Changes to a nanobody designed against sulfurtransferase TusA

The target is sulfurtransferase TusA from Alphaproteobacteria: MKYAVENKEIILDTSGTECPIPVLKARKLSQNLKDGCIVKVIATDPLAEVDFKHYCEQSQYIYLDCKKEKEKFIIRYKFKKKSS

The starting nanobody, numbered sequentially along its chain, is: QVKLEESGGGLVQAGRSLRLSCAASEHLSSINAMGWFRQAPGKERESVAVIIISSGVTSYADSVKGRFTISRDNAKKTLYLQMNSLKPEDTAVYYCAARRIYGGSKLSWGQGTQVTVSS

Backbone model:
Amino acid sequence: MKYAVENKEIILDTSGTECPIPVLKARKLSQNLKDGCIVKVIATDPLAEVDFKHYCEQSQYIYLDCKKEKEKFIIRYKFKKKSS
Amino acid sequence: QVKLEESGGGLVQAGRSLRLSCAASEHLSSINAMGWFRQAPGKERESVAVIIISSGVTSYADSVKGRFTISRDNAKKTLYLQMNSLKPEDTAVYYCAARRIYGGSKLSWGQGTQVTVSS
């Protein structure tokens, strides 16, 4: 799994991959995230935005936004650890 | 691959409405996501509206939010796009696309239907 940290955001680059790979990478990343961190997903899959909206809804994360920059989608969401 | 057939395109005046339909060759329960894309002359194909079939979660392009609505009718195996308050910049060929739950991640595409909005 490939990621980086910039300005307290976790960068997850999923460029060149298609469903289900981007969300699978995000799920694996979640194993190492701290509560409240922002994940910034870089994606080229045209369905990535709706896939991540769905993923956030299922996981009870906070979907923030998606921006299209040239040929890529930049999706941001806030990770939430489940309290138990 | 799922076969998709669009209909409902045409020439309309700005400010008017159109409803596009996309008939699928199989029941929507086998489909993970469906959506509408469009391509204007000289531009790249862009996403317009997409829906996750199982959950109903949707995503819309900023340029169409509040004007376009994606929906489906499972019994008719049909995806719809209600396009209200049409603008000349909505002129494009509109394509239906679908992604099956299993059997690979590639989108299946329809042949497209022309929408032309005159001022």

All structures and outcomes here are computed predictions, and none has been checked by experiment.

Mutant 1. R99Y changes a CDR3 arginine that lies against the target's C19 and L47 and forms a salt bridge with its D51. The mutant scores below the starting design, which remains the running best. No reliable binding pose emerges, probably because tyrosine cannot supply the positive charge that pairs with D51.

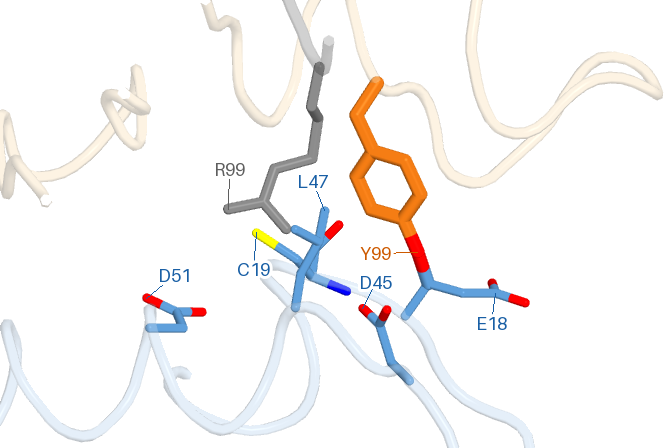
R99Y near target E18, C19, D45, L47 and D51, with the old side chain gray, the new one orange and the target's residues blue. In every panel, a dashed line is a polar contact in that particular model; the text goes by what most predictions agree on, which may be fewer bonds.

Mutant 2. S29L and N32D in CDR1 come with K106R in CDR3. S29 has no lasting target contact, while N32 grazes the target's C19 and K106 its E18. By the score this mutant is superior, and it becomes the running best. D32 still only grazes C19, and neither L29 nor R106 holds a contact, so the contacts do not explain the gain.

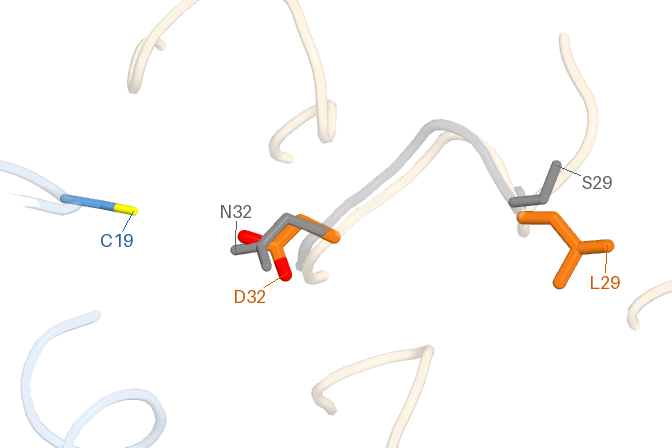
N32D and S29L, shown with target C19.

Mutant 3. D32E, A33V and S105R are made together. In CDR1, D32 brushes the target's C19 and A33 its L47; in CDR3, S105 hydrogen-bonds to target E18 and rests against E18 and C19. The result scores far below the running best, with no dependable pose. All three side chains grow, so crowding is plausible, but no single change can be blamed.

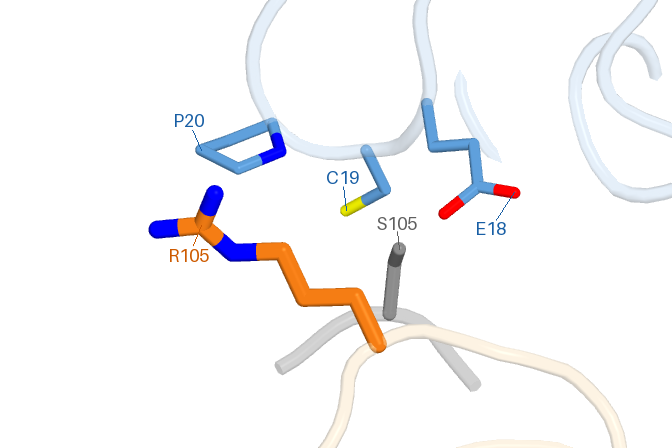
S105R beside target E18, C19 and P20.

Mutant 4. S105I alone replaces the serine that hydrogen-bonds to target E18. This mutant is far inferior by the score and has no convincing pose. A branched, nonpolar side chain probably fits poorly beside the charged glutamate.

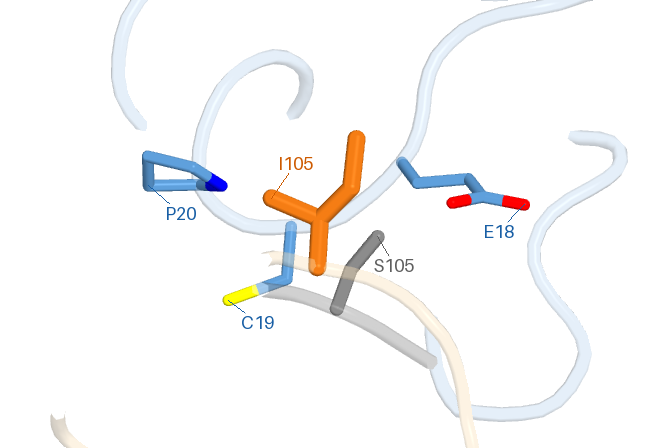
S105I beside target E18, C19 and P20.

Mutant 5. I52A shortens a CDR2 residue that sits against the target's V50 and H54. It comes with I101S and R106K, at CDR3 positions with no stable target contact. The combination falls far below the running best in score. Its placement on the target is uncertain, and the cause cannot be traced to one change.

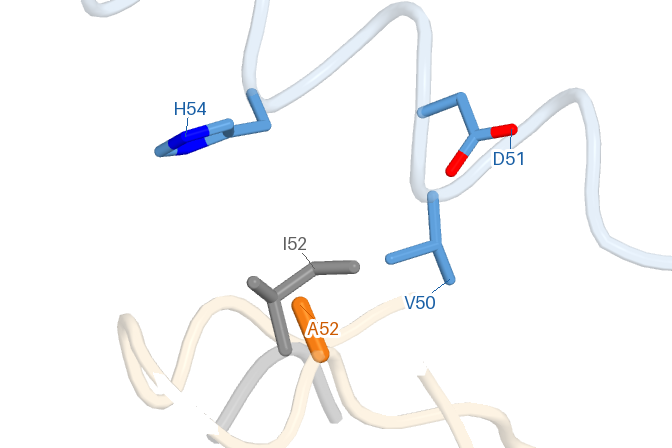
I52A near target V50, D51 and H54.

Mutant 6. L107P changes a CDR3 leucine that leans on the target's L47. It scores far below the running best and yields no trustworthy pose. Proline has less hydrophobic reach and restricts the backbone, which may distort the end of the loop.

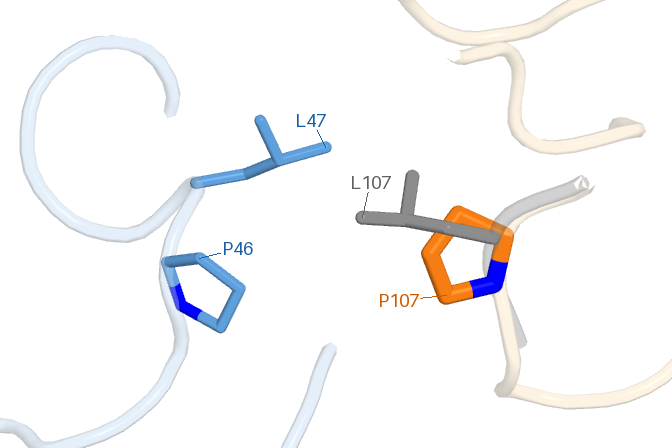
L107P laid onto the earlier design's pose, with target P46 and L47.

Mutant 7. S54Y in CDR2 joins R99T and S105K in CDR3. S54 skims the target's H54, R99 bridges to its D51 and touches C19 and L47, and S105 hydrogen-bonds to its E18. By the score the mutant is far inferior, and its pose is unresolved. Losing the arginine is a likely contributor, given mutant 1, though the other changes may also matter.

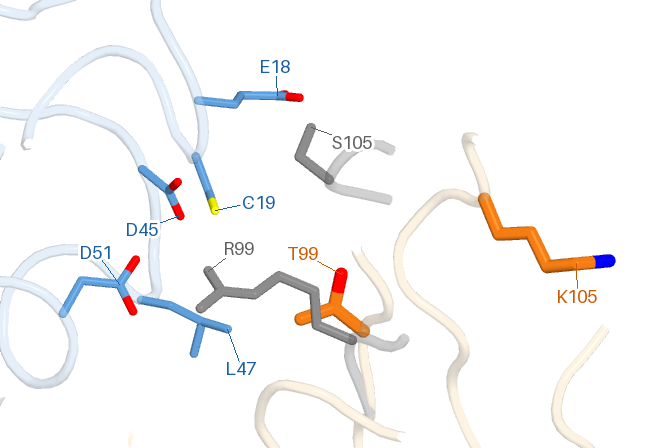
R99T and S105K laid onto the earlier design's pose, with target E18, C19, D45, L47 and D51.

Mutant 8. I52L is paired with S105N. I52 contacts the target's V50 and H54, and S105 its E18 and C19. The pair scores above the running best and is carried forward. L52 keeps the same partners, while N105 makes no regular contact. Elsewhere the binder's A33 now meets target L47, and its framework F37 and E44 meet target F73 and K70. Binder S55 loses its hydrogen bond to target H54, and binder S59 and L107 leave target V50 and L47. The gain may come from this resettling and cannot be assigned to either change. The serine's hydrogen bond at 105 appears dispensable, at least with a small polar replacement.

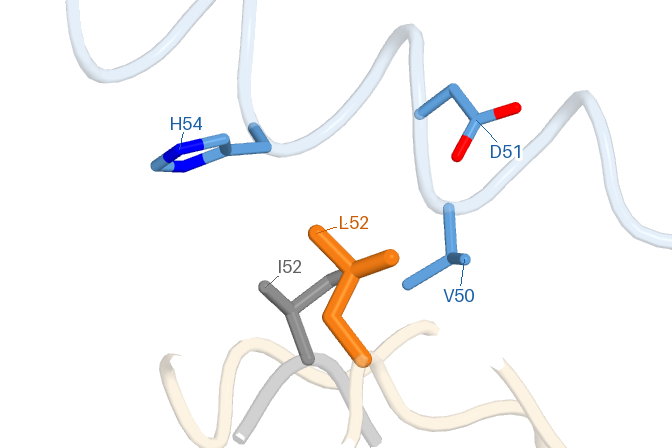
I52L near target V50, D51 and H54.

Mutant 9. A97I enlarges an alanine at the base of CDR3 that has no persistent target contact. Superior by the score, this mutant becomes the running best. I97 reaches the target's P46 and L47, while binder F37 gives up L47 and binder E44 gives up target K70. The isoleucine probably fills space beside this hydrophobic loop that alanine left empty.

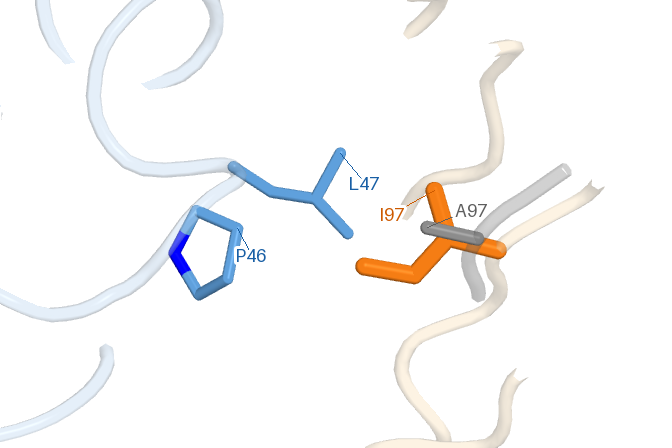
A97I with target P46 and L47.

Mutant 10. I97K and R99L alter two neighbors in CDR3. I97 covers the target's P46 and L47; R99 touches its C19 and L47 and now forms salt bridges with both D45 and D51. The mutant scores far below the running best, and no credible pose is found. Either change could be responsible, since one brings charge to a hydrophobic patch and the other removes it from an acidic site.

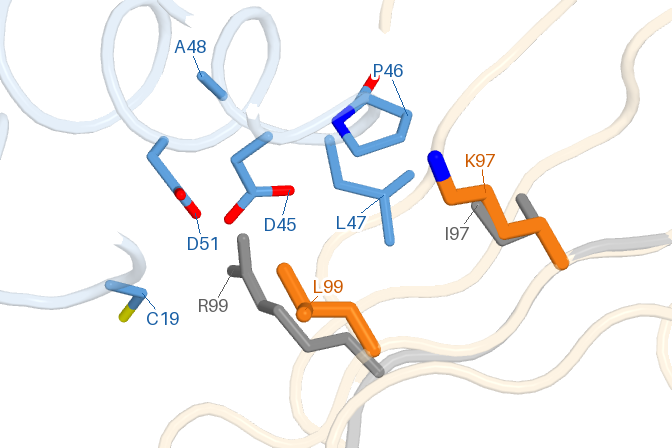
R99L and I97K laid onto the earlier design's pose, with target C19, D45, P46, L47, A48 and D51.

Mutant 11. L52G removes the CDR2 side chain lying against the target's V50 and H54. The mutant scores above the running best and replaces it. G52 only grazes target V50, but binder S55 now rests on target H54 and binder V57 on target V50. The extra room or flexibility may let these neighbors settle against the target's helix. Bulk at 52 thus seems unnecessary, so its loss alone is a doubtful explanation for mutant 5.

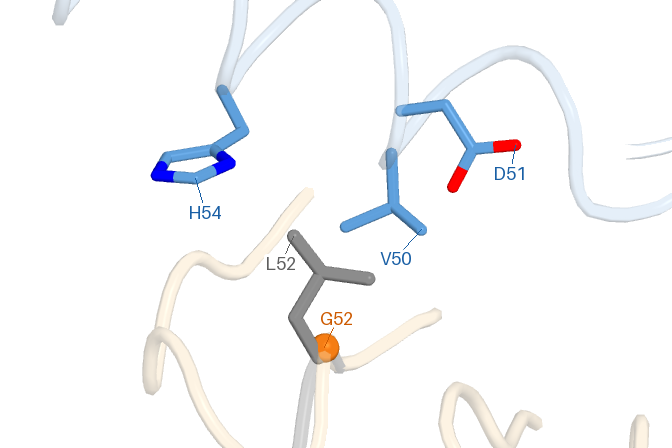
L52G near target V50, D51 and H54.

Mutant 12. V57D changes a CDR2 valine nestled among the target's helical residues V50, K53, H54 and E57. It is inferior by the score. D57 still touches H54 and gains a hydrogen bond to it, but loses the other packing and sits close to the negative E57. Repulsion and lost hydrophobic contact probably outweigh the new bond.

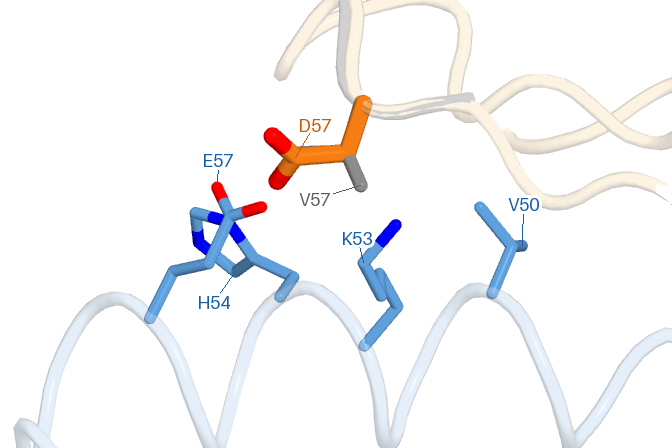
V57D with target V50, K53, H54 and E57.

Mutant 13. I51L changes a CDR2 residue that hardly reaches the target's V50. The score is about level with the running best, and the change is not kept. L51 is just as marginal a contact, which may be why this conservative swap matters little.

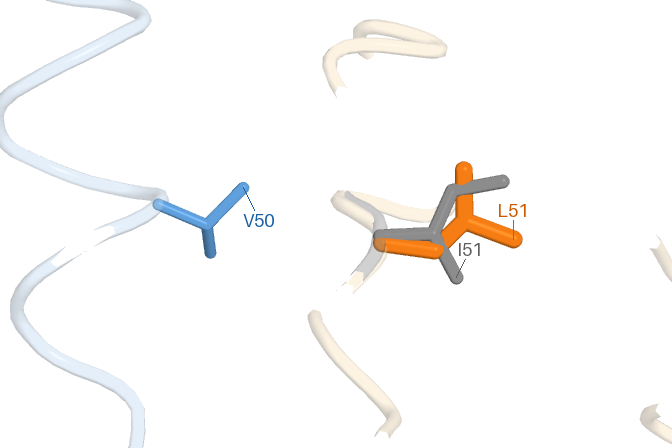
I51L near target V50.

Mutant 14. A33Y puts an aromatic ring in place of the CDR1 alanine that abuts the target's L47. The mutant is far inferior by the score, with no well-defined pose. There is probably too little room here for a large side chain.

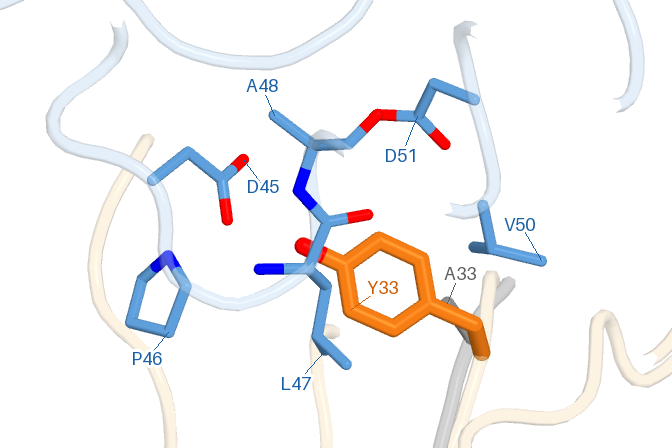
A33Y laid onto the earlier design's pose, with target D45, P46, L47, A48, V50 and D51.

Mutant 15. V57I and T58F in CDR2 accompany R106D in CDR3. V57 contacts the target's V50, K53, H54 and E57, and T58 makes a backbone hydrogen bond to its K53. In the running best, R106 now forms a salt bridge with target E18 and a hydrogen bond to the backbone of C19. The mutant scores far below that design. I57 keeps all of those partners except E57, and F58 keeps the backbone bond, but D106 loses both interactions, although binder N105 now touches E18. Reversing the charge near E18 is the likeliest cause, but it is not tested alone.

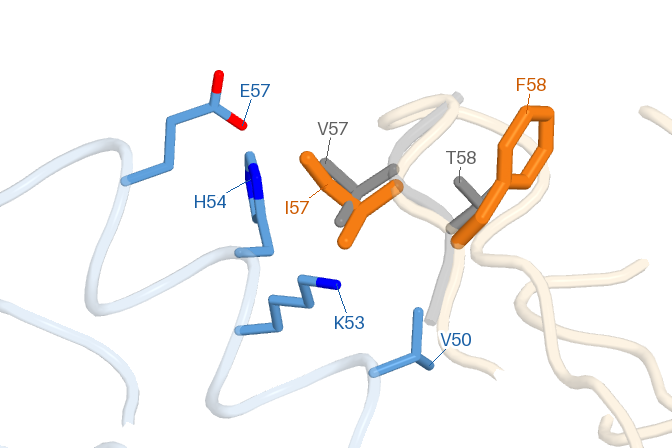
V57I and T58F with target V50, K53, H54 and E57.

Mutant 16. S59L replaces a CDR2 serine that touches and hydrogen-bonds to the target's E49. It scores about the same as the running best, which stays in place. L59 lies against target E49, K53 and Y63, but its position's hydrogen bond is gone, as is the one from binder T58 to target K53. Added packing seems to offset the lost polar contacts.

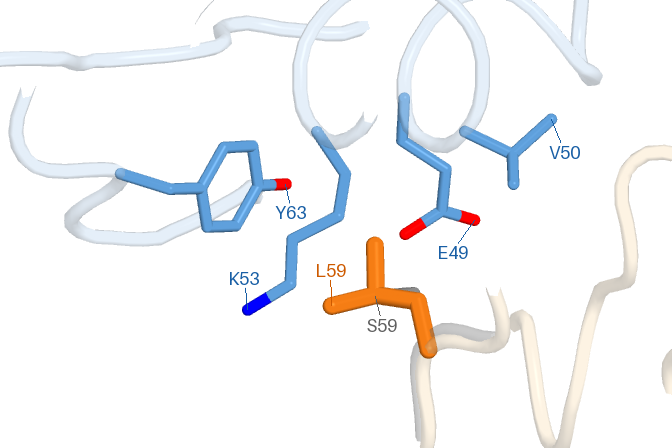
S59L with target E49, V50, K53 and Y63.

Mutant 17. V50L, V57R and L107F enlarge three binder residues. The binder's V50, in CDR2, meets the target's L47, E49 and V50; V57 meets the helix from target V50 to E57; and L107 now meets target P46. By the score the mutant is far inferior, and it has no reliable pose. These fitted sites may not accept the added bulk, though the individual effects are unknown.

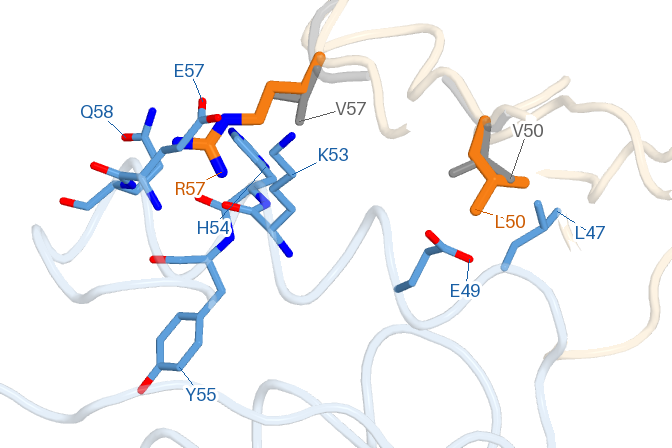
V57R and V50L laid onto the earlier design's pose, with target L47, E49, K53, H54, Y55, E57 and Q58.

Mutant 18. A33Y and R99Y are combined. Both original residues touch the target's L47, and R99 also contacts its C19 and pairs with D45 and D51. The mutant scores far below the running best, without a dependable pose. Each change is unfavorable alone, and the likely crowding and loss of salt bridges presumably both persist.

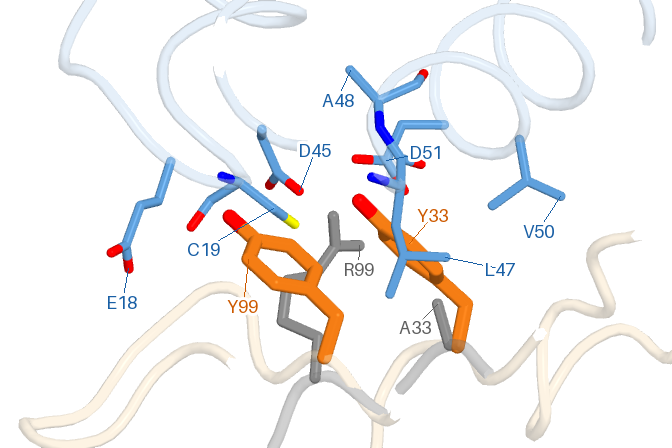
R99Y and A33Y laid onto the earlier design's pose, with target E18, C19, D45, L47, A48, V50 and D51.

The best design overall is mutant 11, which carries S29L, N32D, I52G, A97I, S105N and K106R relative to the start. It scores far above the starting design, and its interface is predicted with confidence.

Final sequence: QVKLEESGGGLVQAGRSLRLSCAASEHLLSIDAMGWFRQAPGKERESVAVIGISSGVTSYADSVKGRFTISRDNAKKTLYLQMNSLKPEDTAVYYCIARRIYGGNRLSWGQGTQVTVSS

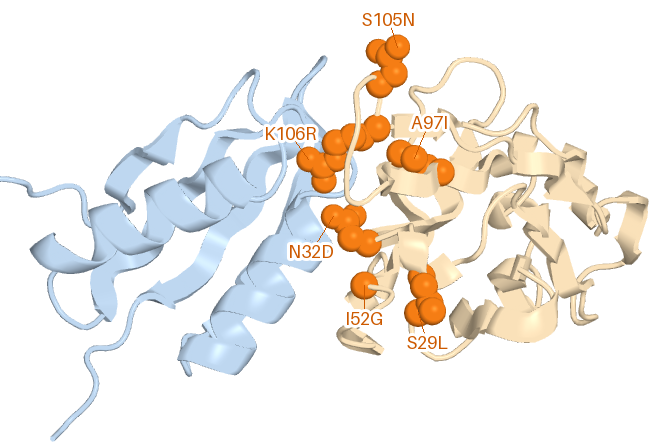
The whole final complex, with the target pale blue, the binder pale orange and the side chains that differ from the start as orange spheres.

On this target, the predictions favor hydrophobic cover for the P46 and L47 loop, supplied by the binder's A33, F37, V50, I97, L107 and W109. Isoleucine suits position 97, while 33 appears to need a small side chain. They also favor positive charge facing the target's acidic residues: binder R99 for D45 and D51 and, less certainly, R106 for E18.

Along the target's helix from E49 to E57, the predictions favor glycine at binder position 52 and a compact nonpolar residue such as valine at 57. Binder S47, T58 and S59 add hydrogen bonds, although 59 accepts leucine equally well. A small polar residue appears to suit 105. The changes to avoid are replacing R99, adding negative charge near target E57 or probably E18, and placing a large ring at binder position 33, isoleucine at 105 or proline at 107.